Fitting a Helical Minibinder to RNA Polymerase Subunit Beta

A protein surface that mixes exposed hydrophobic side chains with arginines poses a double problem: a partner has to cover the nonpolar patches while leaving the charges either paired or wet. Such a site, in a sequence from the DNA-directed RNA polymerase subunit beta of Nocardia, was the target for a 91-residue minibinder that faced it with two helices. All structures and binding effects described here came from computation rather than measurement.

Target sequence: MRTEPPPWGTTAQQRCDYYRRACGIPAFIPEWCAQQILAPGAEISAITMPRILGLSVAADLMSAGHHGPISCYPPARRWMFLTEPDLPDDREPVGMAAANAGIVTDTDIPLPSPGARHAAARIWIVPPVSTAFPSRSAVVSALRRCAAQR

Starting binder, the first lead: SKKKKKKKKKEKNKIDMKIFLEETLIIIEEDQEDGIETDEKKLVDIIKKFLQDNKITASEMMETLKSMDVKDKEAYDLLLKLIKEAEKELN

The two are predicted to dock like this:
């Protein structure tokens, strides 16, 4: 069906508009860098983890029908899973620190942008295609399953 | 123009593909360093997903991988094998 390029555009502004309108991400371009795209972490939660654990968690989520957004910036050695918050946060769930994983809640989340040279190193492993993201709980559960198998 | 816009988009897709390939190579190499057997099924699944989501053929990905100066021959050969396996599963 889709014979055309993905709908997220070729400029930072077009990509930012796509994130807002198609994905429900409150993305913005900061005044200090027109090529960067950020999202407030308080409005769209994220979980980071080491890349090898990230592969296992991604595979586990896909087998459960979750194809939610996963980005990476390879020099950081971590994958970032975008999530919907689903419960009042009682603190970091048990086992996150032992897995070198963390919940991102109070910082701007950088998103892949076609315009910025350093941000071009950031890519989607799995891109956002709708407003539906896995819940924080679903990702934490997958993480716990994958960490227990190691 | 449309031609200029299309060429620019194709160049950006190739950059994203190179970064993805570098990331998957690092995963393979880190498994080898840690004595962990690479989970080929999980890698094939994520490669398939990436190809589908980005409308990229396995041939384009293999061509790009061959153009990279990959030093670790074992990781290169494994990744090439996994891209071929992803192609078979998509067809």
């Amino acid at each position: 069906m889709r014979t055309e390029p993905p709908p997220w555009g070729t400029t930072a502004q077009q990509r930012c508009d796509y994130y807002r309108r198609a994905c429900g991400i409150p993305a913005f371009i900061p005044e200090w860098c027109a090529q960067q795209i950020l999202a407030p972490g308080a409005e769209i939660s994220a979980i980071t983890m080491p890349r090898i654990l990230g592969l296992s968690v991604a595979a586990d989520l896909m087998s459960a029908g979750h194809h939610g957004p996963i980005s990476c910036y390879p020099p950081a050695r971590r994958w970032m899973f975008l999530t919907e918050p689903d419960l009042p946060d009682d603190r970091e769930p048990v086992g996150m620190a032992a897995a070198n994983a963390g919940i991102v809640t109070d910082t701007d989340i950088p998103l892949p942008s076609p315009g910025a040279r350093h941000a071009a190193a950031r890519i989607w492993i799995v891109p956002p295609v709708s407003t539906a993201f896995p819940s924080r709980s679903a990702v934490v559960s997958a993480l716990r399953r994958c960490a227990a198998q190691r | 123009s449309k031609k200029k816009k299309k060429k620019k988009k194709k160049e950006k897709n190739k950059i994203d593909m190179k970064i993805f390939l570098e990331e998957t190579l690092i995963i393979i190499e880190e498994d080898q360093e840690d004595g962990i057997e690479t989970d080929e099924k999980k890698l094939v699944d994520i490669i398939k997903k990436f190809l589908q989501d980005n409308k990229i053929t396995a041939s384009e990905m293999m061509e790009t991988l061959k153009s990279m100066d990959v030093k670790d021959k074992e990781a290169y050969d494994l990744l090439l094998k996994l891209i071929k396996e992803a192609e078979k599963e998509l067809n």

Step 1 replaced I with V at binder positions 26 and 27, in the first helix. The variant was predicted to perform far worse than the current lead. Both isoleucines had rested against target R51, and I27 also against target W79. Valine is a carbon shorter and may have covered them less well, but no reliable complex emerged to show this.

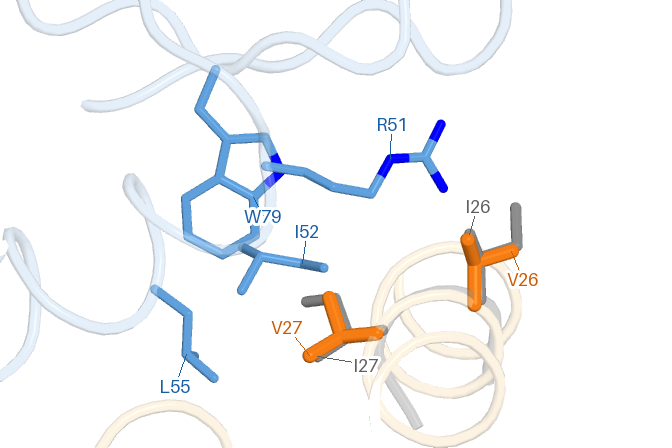
I to V at positions 26 and 27, with old side chains gray, new ones orange, and target R51, I52, L55 and W79 blue. These views use one predicted model apiece and draw its polar contacts as dashes; the text counts only contacts that most of the models share.

Step 2 introduced I to S at position 19 and I to L at position 27. Modelled engagement was far weaker than the lead's. L27 kept the old contacts and added target I52, but the small, polar S19 gave up target P74 and A121, retaining only I123. Binder I46 also lost target I125. Poorer hydrophobic cover was a plausible cause, although neither replacement was tested alone.

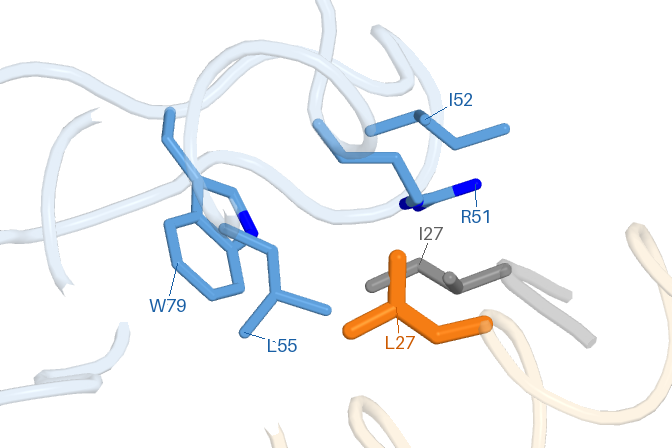
I to L at position 27, with target R51, I52, L55 and W79.

Step 3, in the second helix, made L to I at position 43 and I to L at position 46. The variant was dropped, with poorer predicted binding. Position 43 stayed on target L55, while position 46 traded target M62 for W79, and binder E23 stopped packing against W79, though I27 gained target I52. Since these side chains are isomers, the difference presumably lay in shape.

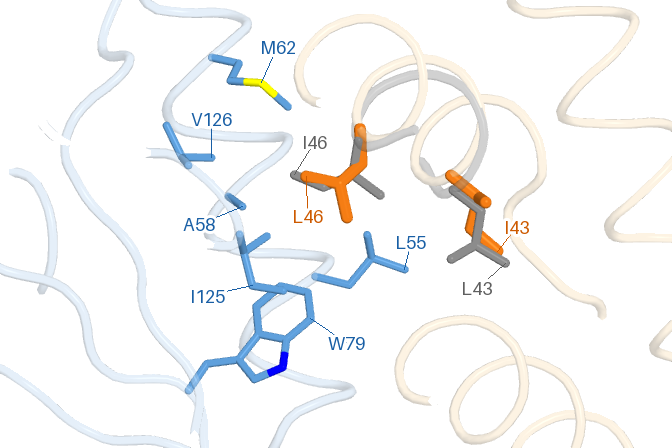
I to L at position 46 and L to I at position 43, near target L55, M62, W79 and I125.

Step 4 combined K to M at position 42 with D to A at position 45. This was predicted to leave a much poorer binder, and gave no trustworthy pose. K42 had lain across target L55, S56 and A59, whereas D45 had only grazed M62. The lysine may have mattered for pairing a nonpolar stem with a polar tip, but that remained conjecture.

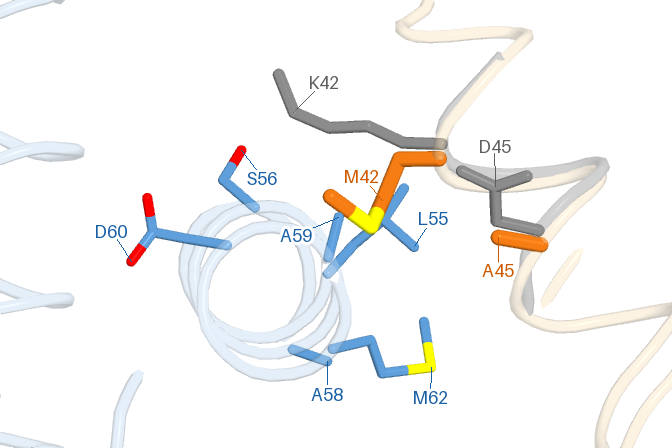
K to M at position 42 and D to A at position 45, overlaid on the earlier pose near target L55, S56, A59 and M62.

Step 5 made D to L at position 31 and D to I at position 45. The variant performed better in the prediction and became the current lead. The aspartates had scarcely reached target I52 and M62, respectively; their replacements packed against them. Binder K42 gained a hydrogen bond to target S56, although I46 lost target I125. Removing carboxylates from beside nonpolar groups probably helped, since charge is costly to strip of water.

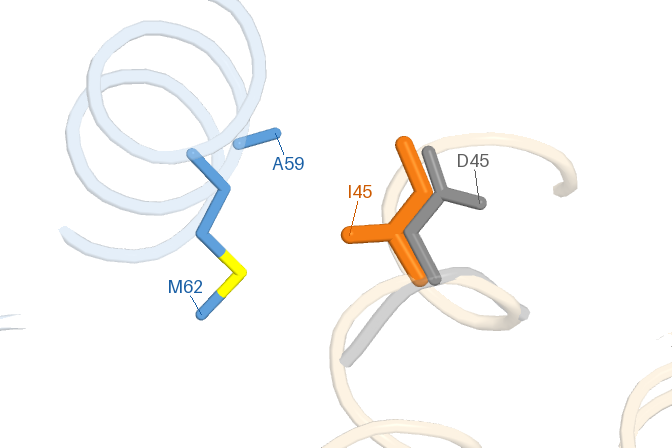
D to I at position 45, with target A59 and M62.

Step 6 brought K to Q at position 6, F to Y at position 20 and E to W at position 23. Predicted engagement fell far below the lead's, with no dependable pose. K6 had made no lasting contact, and F20 had covered target I125. E23 had formed a salt bridge with target R51 and a hydrogen bond to W79. Tryptophan could reproduce neither, making it the likeliest culprit.

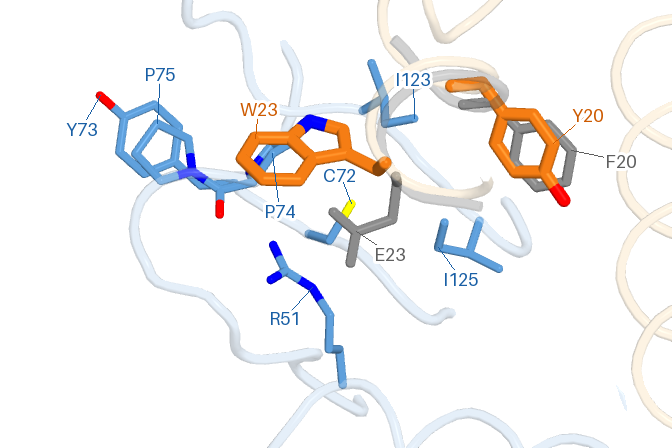
E to W at position 23 and F to Y at position 20, overlaid on the earlier pose near target R51, C72, P74 and I125.

Step 7 made K to E at position 12, D to N at position 16 and I to G at position 26. The variant was kept as the new lead, with better predicted binding. E12 still touched target P114 and now formed a salt bridge with R15, which lysine would tend to repel. N16 stayed on target I123, and G26 exchanged side-chain packing on R51 for a backbone hydrogen bond. Binder K8 and I45 gained target T10 and A59, respectively, while E30 lost its bridge to R77 and E23 its packing on R51. The charge reversal offered an attractive explanation, but credit could not be divided.

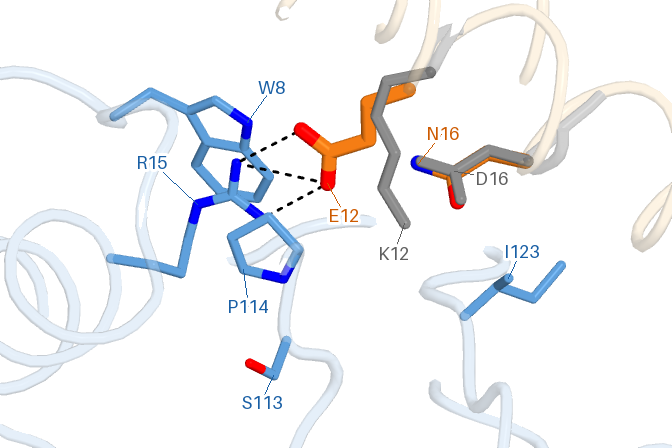
K to E at position 12 and D to N at position 16, near target R15, P114 and I123.

Step 8 paired N to Q at position 13 with I to V at position 46. Predicted binding was essentially unchanged, so the lead stood. Position 13 remained off the interface. V46 held target L55 but lost M62, perhaps offset by new packing of binder F50 on target I125 and of E23 on W79.

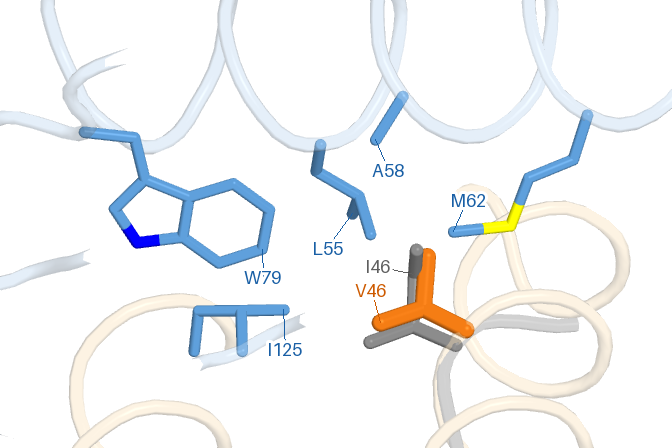
I to V at position 46, near target L55, M62 and I125.

Step 9 made K to Q at position 5 and I to M at position 45. The variant was predicted to perform on par with the lead and was not adopted. Position 5 merely brushed the target, and methionine covered target A59 and M62 as isoleucine had. Binder I46 gained target W79 and I125 without evident benefit.

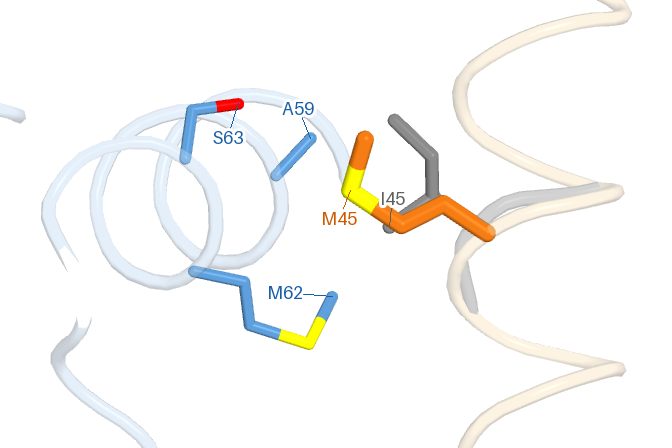
I to M at position 45, with target A59, M62 and S63.

Step 10 combined K to Q at position 5, L to F at position 43 and I to N at position 45. Modelled engagement was about as strong as that of the lead, which was retained. F43 stayed on target L55, while N45 lost A59 and only skimmed M62; binder I46 traded target M62 for I125. Close packing at position 45 thus seemed dispensable, and shedding the original charge may have mattered more.

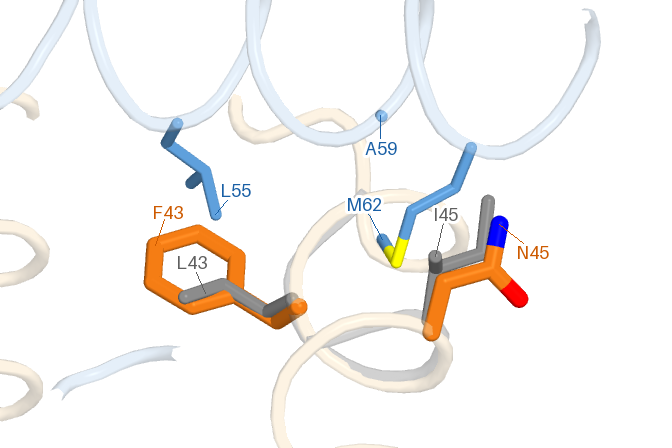
I to N at position 45 and L to F at position 43, with target L55, A59 and M62.

Step 11 made E to K at position 12, F to A at position 20 and E to D at position 30. The variant was dropped for weaker predicted binding. K12 forfeited the salt bridge to target R15, A20 left I125, and binder K8 and N16 lost target T10 and I123. D30 bridged both target R51 and R77, but this apparently did not compensate.

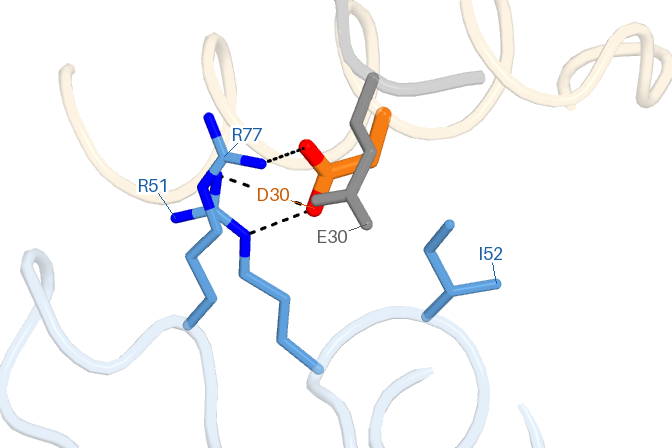
E to D at position 30, with target R51, I52 and R77.

Step 12 introduced E to A at position 23, E to L at position 30 and L to I at position 31. These were predicted to leave a much poorer binder, with no credible pose. L31 had packed on target I52, and both glutamates had paired with R51. Leaving that arginine without an acidic partner was the probable difficulty.

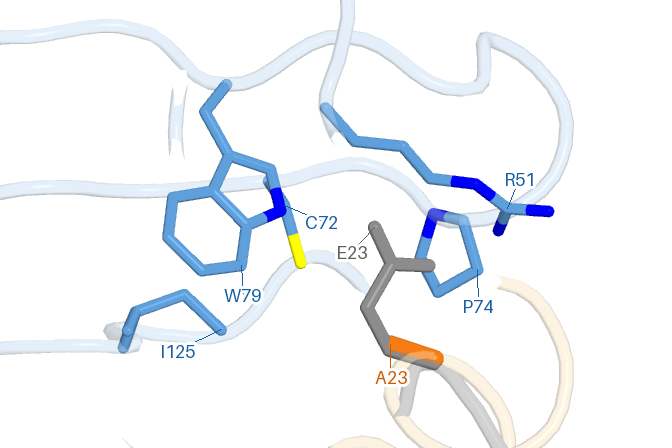
E to A at position 23, overlaid on the earlier pose near target R51, C72, P74 and W79.

Step 13 made E to K at position 12, F to V at position 50 and D to E at position 53. The variant performed worse than the lead in the prediction. Position 50 remained marginal, and E53 left target P127, only grazing V129. K12 made no stable contact, and binder K8 and N16 again lost their partners. The resemblance to step 11 implicated the shared loss of the bridge to target R15.

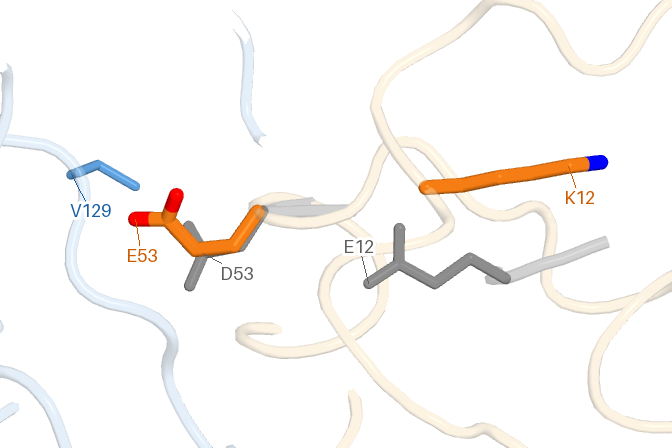
E to K at position 12 and D to E at position 53, with the old binder overlaid on the new pose near target V129.

Step 14 combined I to L at position 15, K to E at position 49 and F to Y at position 50. The variant was predicted to engage about as strongly as the lead and was set aside. Position 15 stayed clear of the target and position 50 remained peripheral. E49 kept target M62 and H67, losing V126 but gaining a hydrogen bond to H67. Either charge appeared acceptable there.

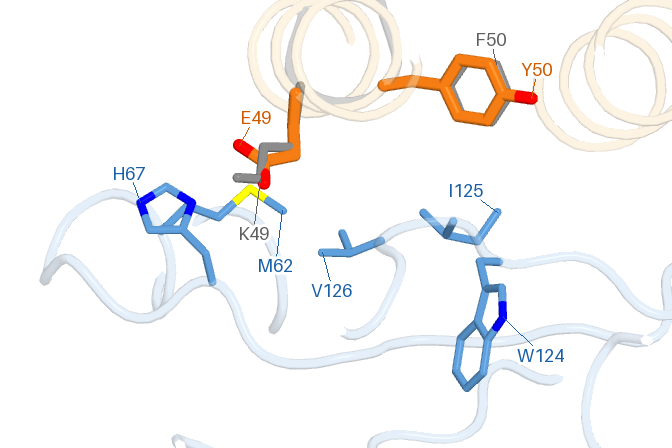
K to E at position 49 and F to Y at position 50, near target M62, H67, I125 and V126.

Step 15 made K to V at position 8, E to W at position 23 and L to E at position 31. The variant was dropped, its predicted binding far worse. V8 still touched target T10. W23 packed on target R51, W79 and I125, but without the salt bridge or hydrogen bond, and E31 returned a charge to the vicinity of target I52. Added bulk seemed a poor substitute for matched polarity.

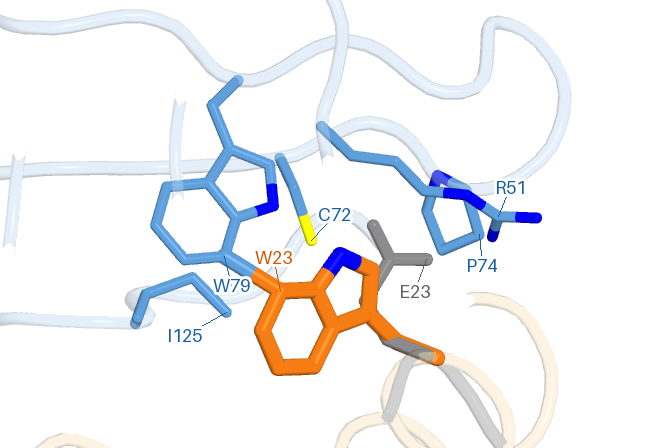
E to W at position 23, with target R51, C72, P74, W79 and I125.

Step 16 brought E to H at position 12, I to A at position 27 and F to E at position 50. These were predicted to leave a far poorer binder. H12 lost target R15 and P114, A27 lost W79 and barely reached R51, and E50 lay near the nonpolar target residues I125 and V126. Binder K8, N16 and I19 also lost contacts. Gains elsewhere, including a bridge from binder E30 to target R77, apparently counted for less.

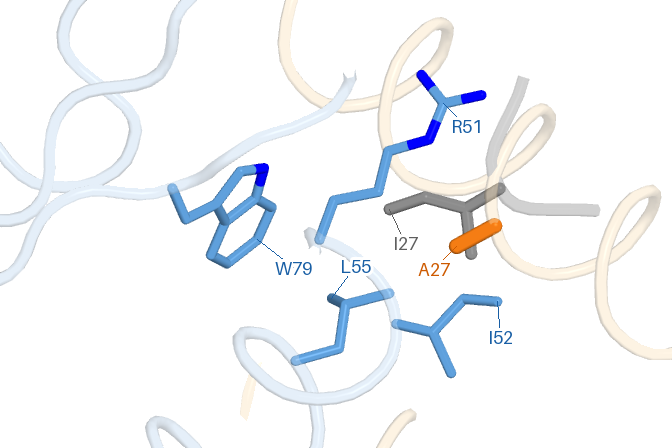
I to A at position 27, with target R51, I52, L55 and W79.

The best design overall was therefore that of step 7, which carried E12, N16, G26, L31 and I45. It had a confidently modelled interface and was predicted to bind better than the starting design.

Final binder: SKKKKKKKKKEENKINMKIFLEETLGIIEELQEDGIETDEKKLVIIIKKFLQDNKITASEMMETLKSMDVKDKEAYDLLLKLIKEAEKELN

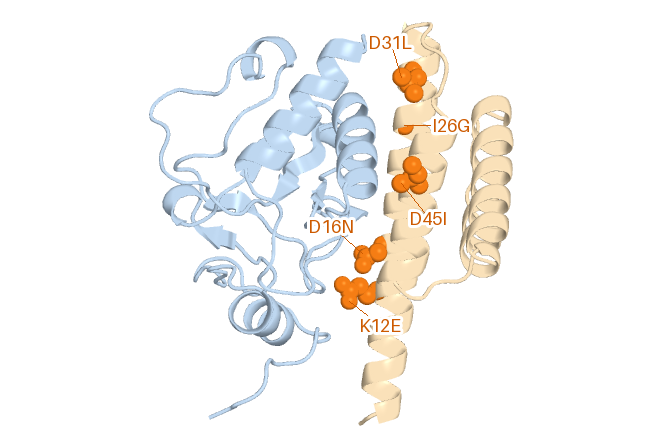
The final complex, with the target pale blue, the binder pale orange, and side chains that differ from the start as orange spheres.

The predictions favored acidic binder residues opposite the target's arginines: E12 for R15, and E23 and E30 for R51, with E23 also hydrogen bonding to W79. Around these they favored nonpolar cover, with binder I19 on target P74 and I123, F20 on I125, I27 on R51 and W79, L31 on I52, and positions 43 and 46 on L55. Binder K42 suited the surface around target S56. Position 45 accepted I, M or N, position 49 took either charge, and position 26 needed no side chain.

The predictions disfavored variants that removed the acid at position 12 or 23, shrank position 19, 20 or 27, or placed an acid at position 31. Because replacements always came in groups, these preferences were inferences, firmest at positions 12 and 23, where the same pattern recurred in different combinations.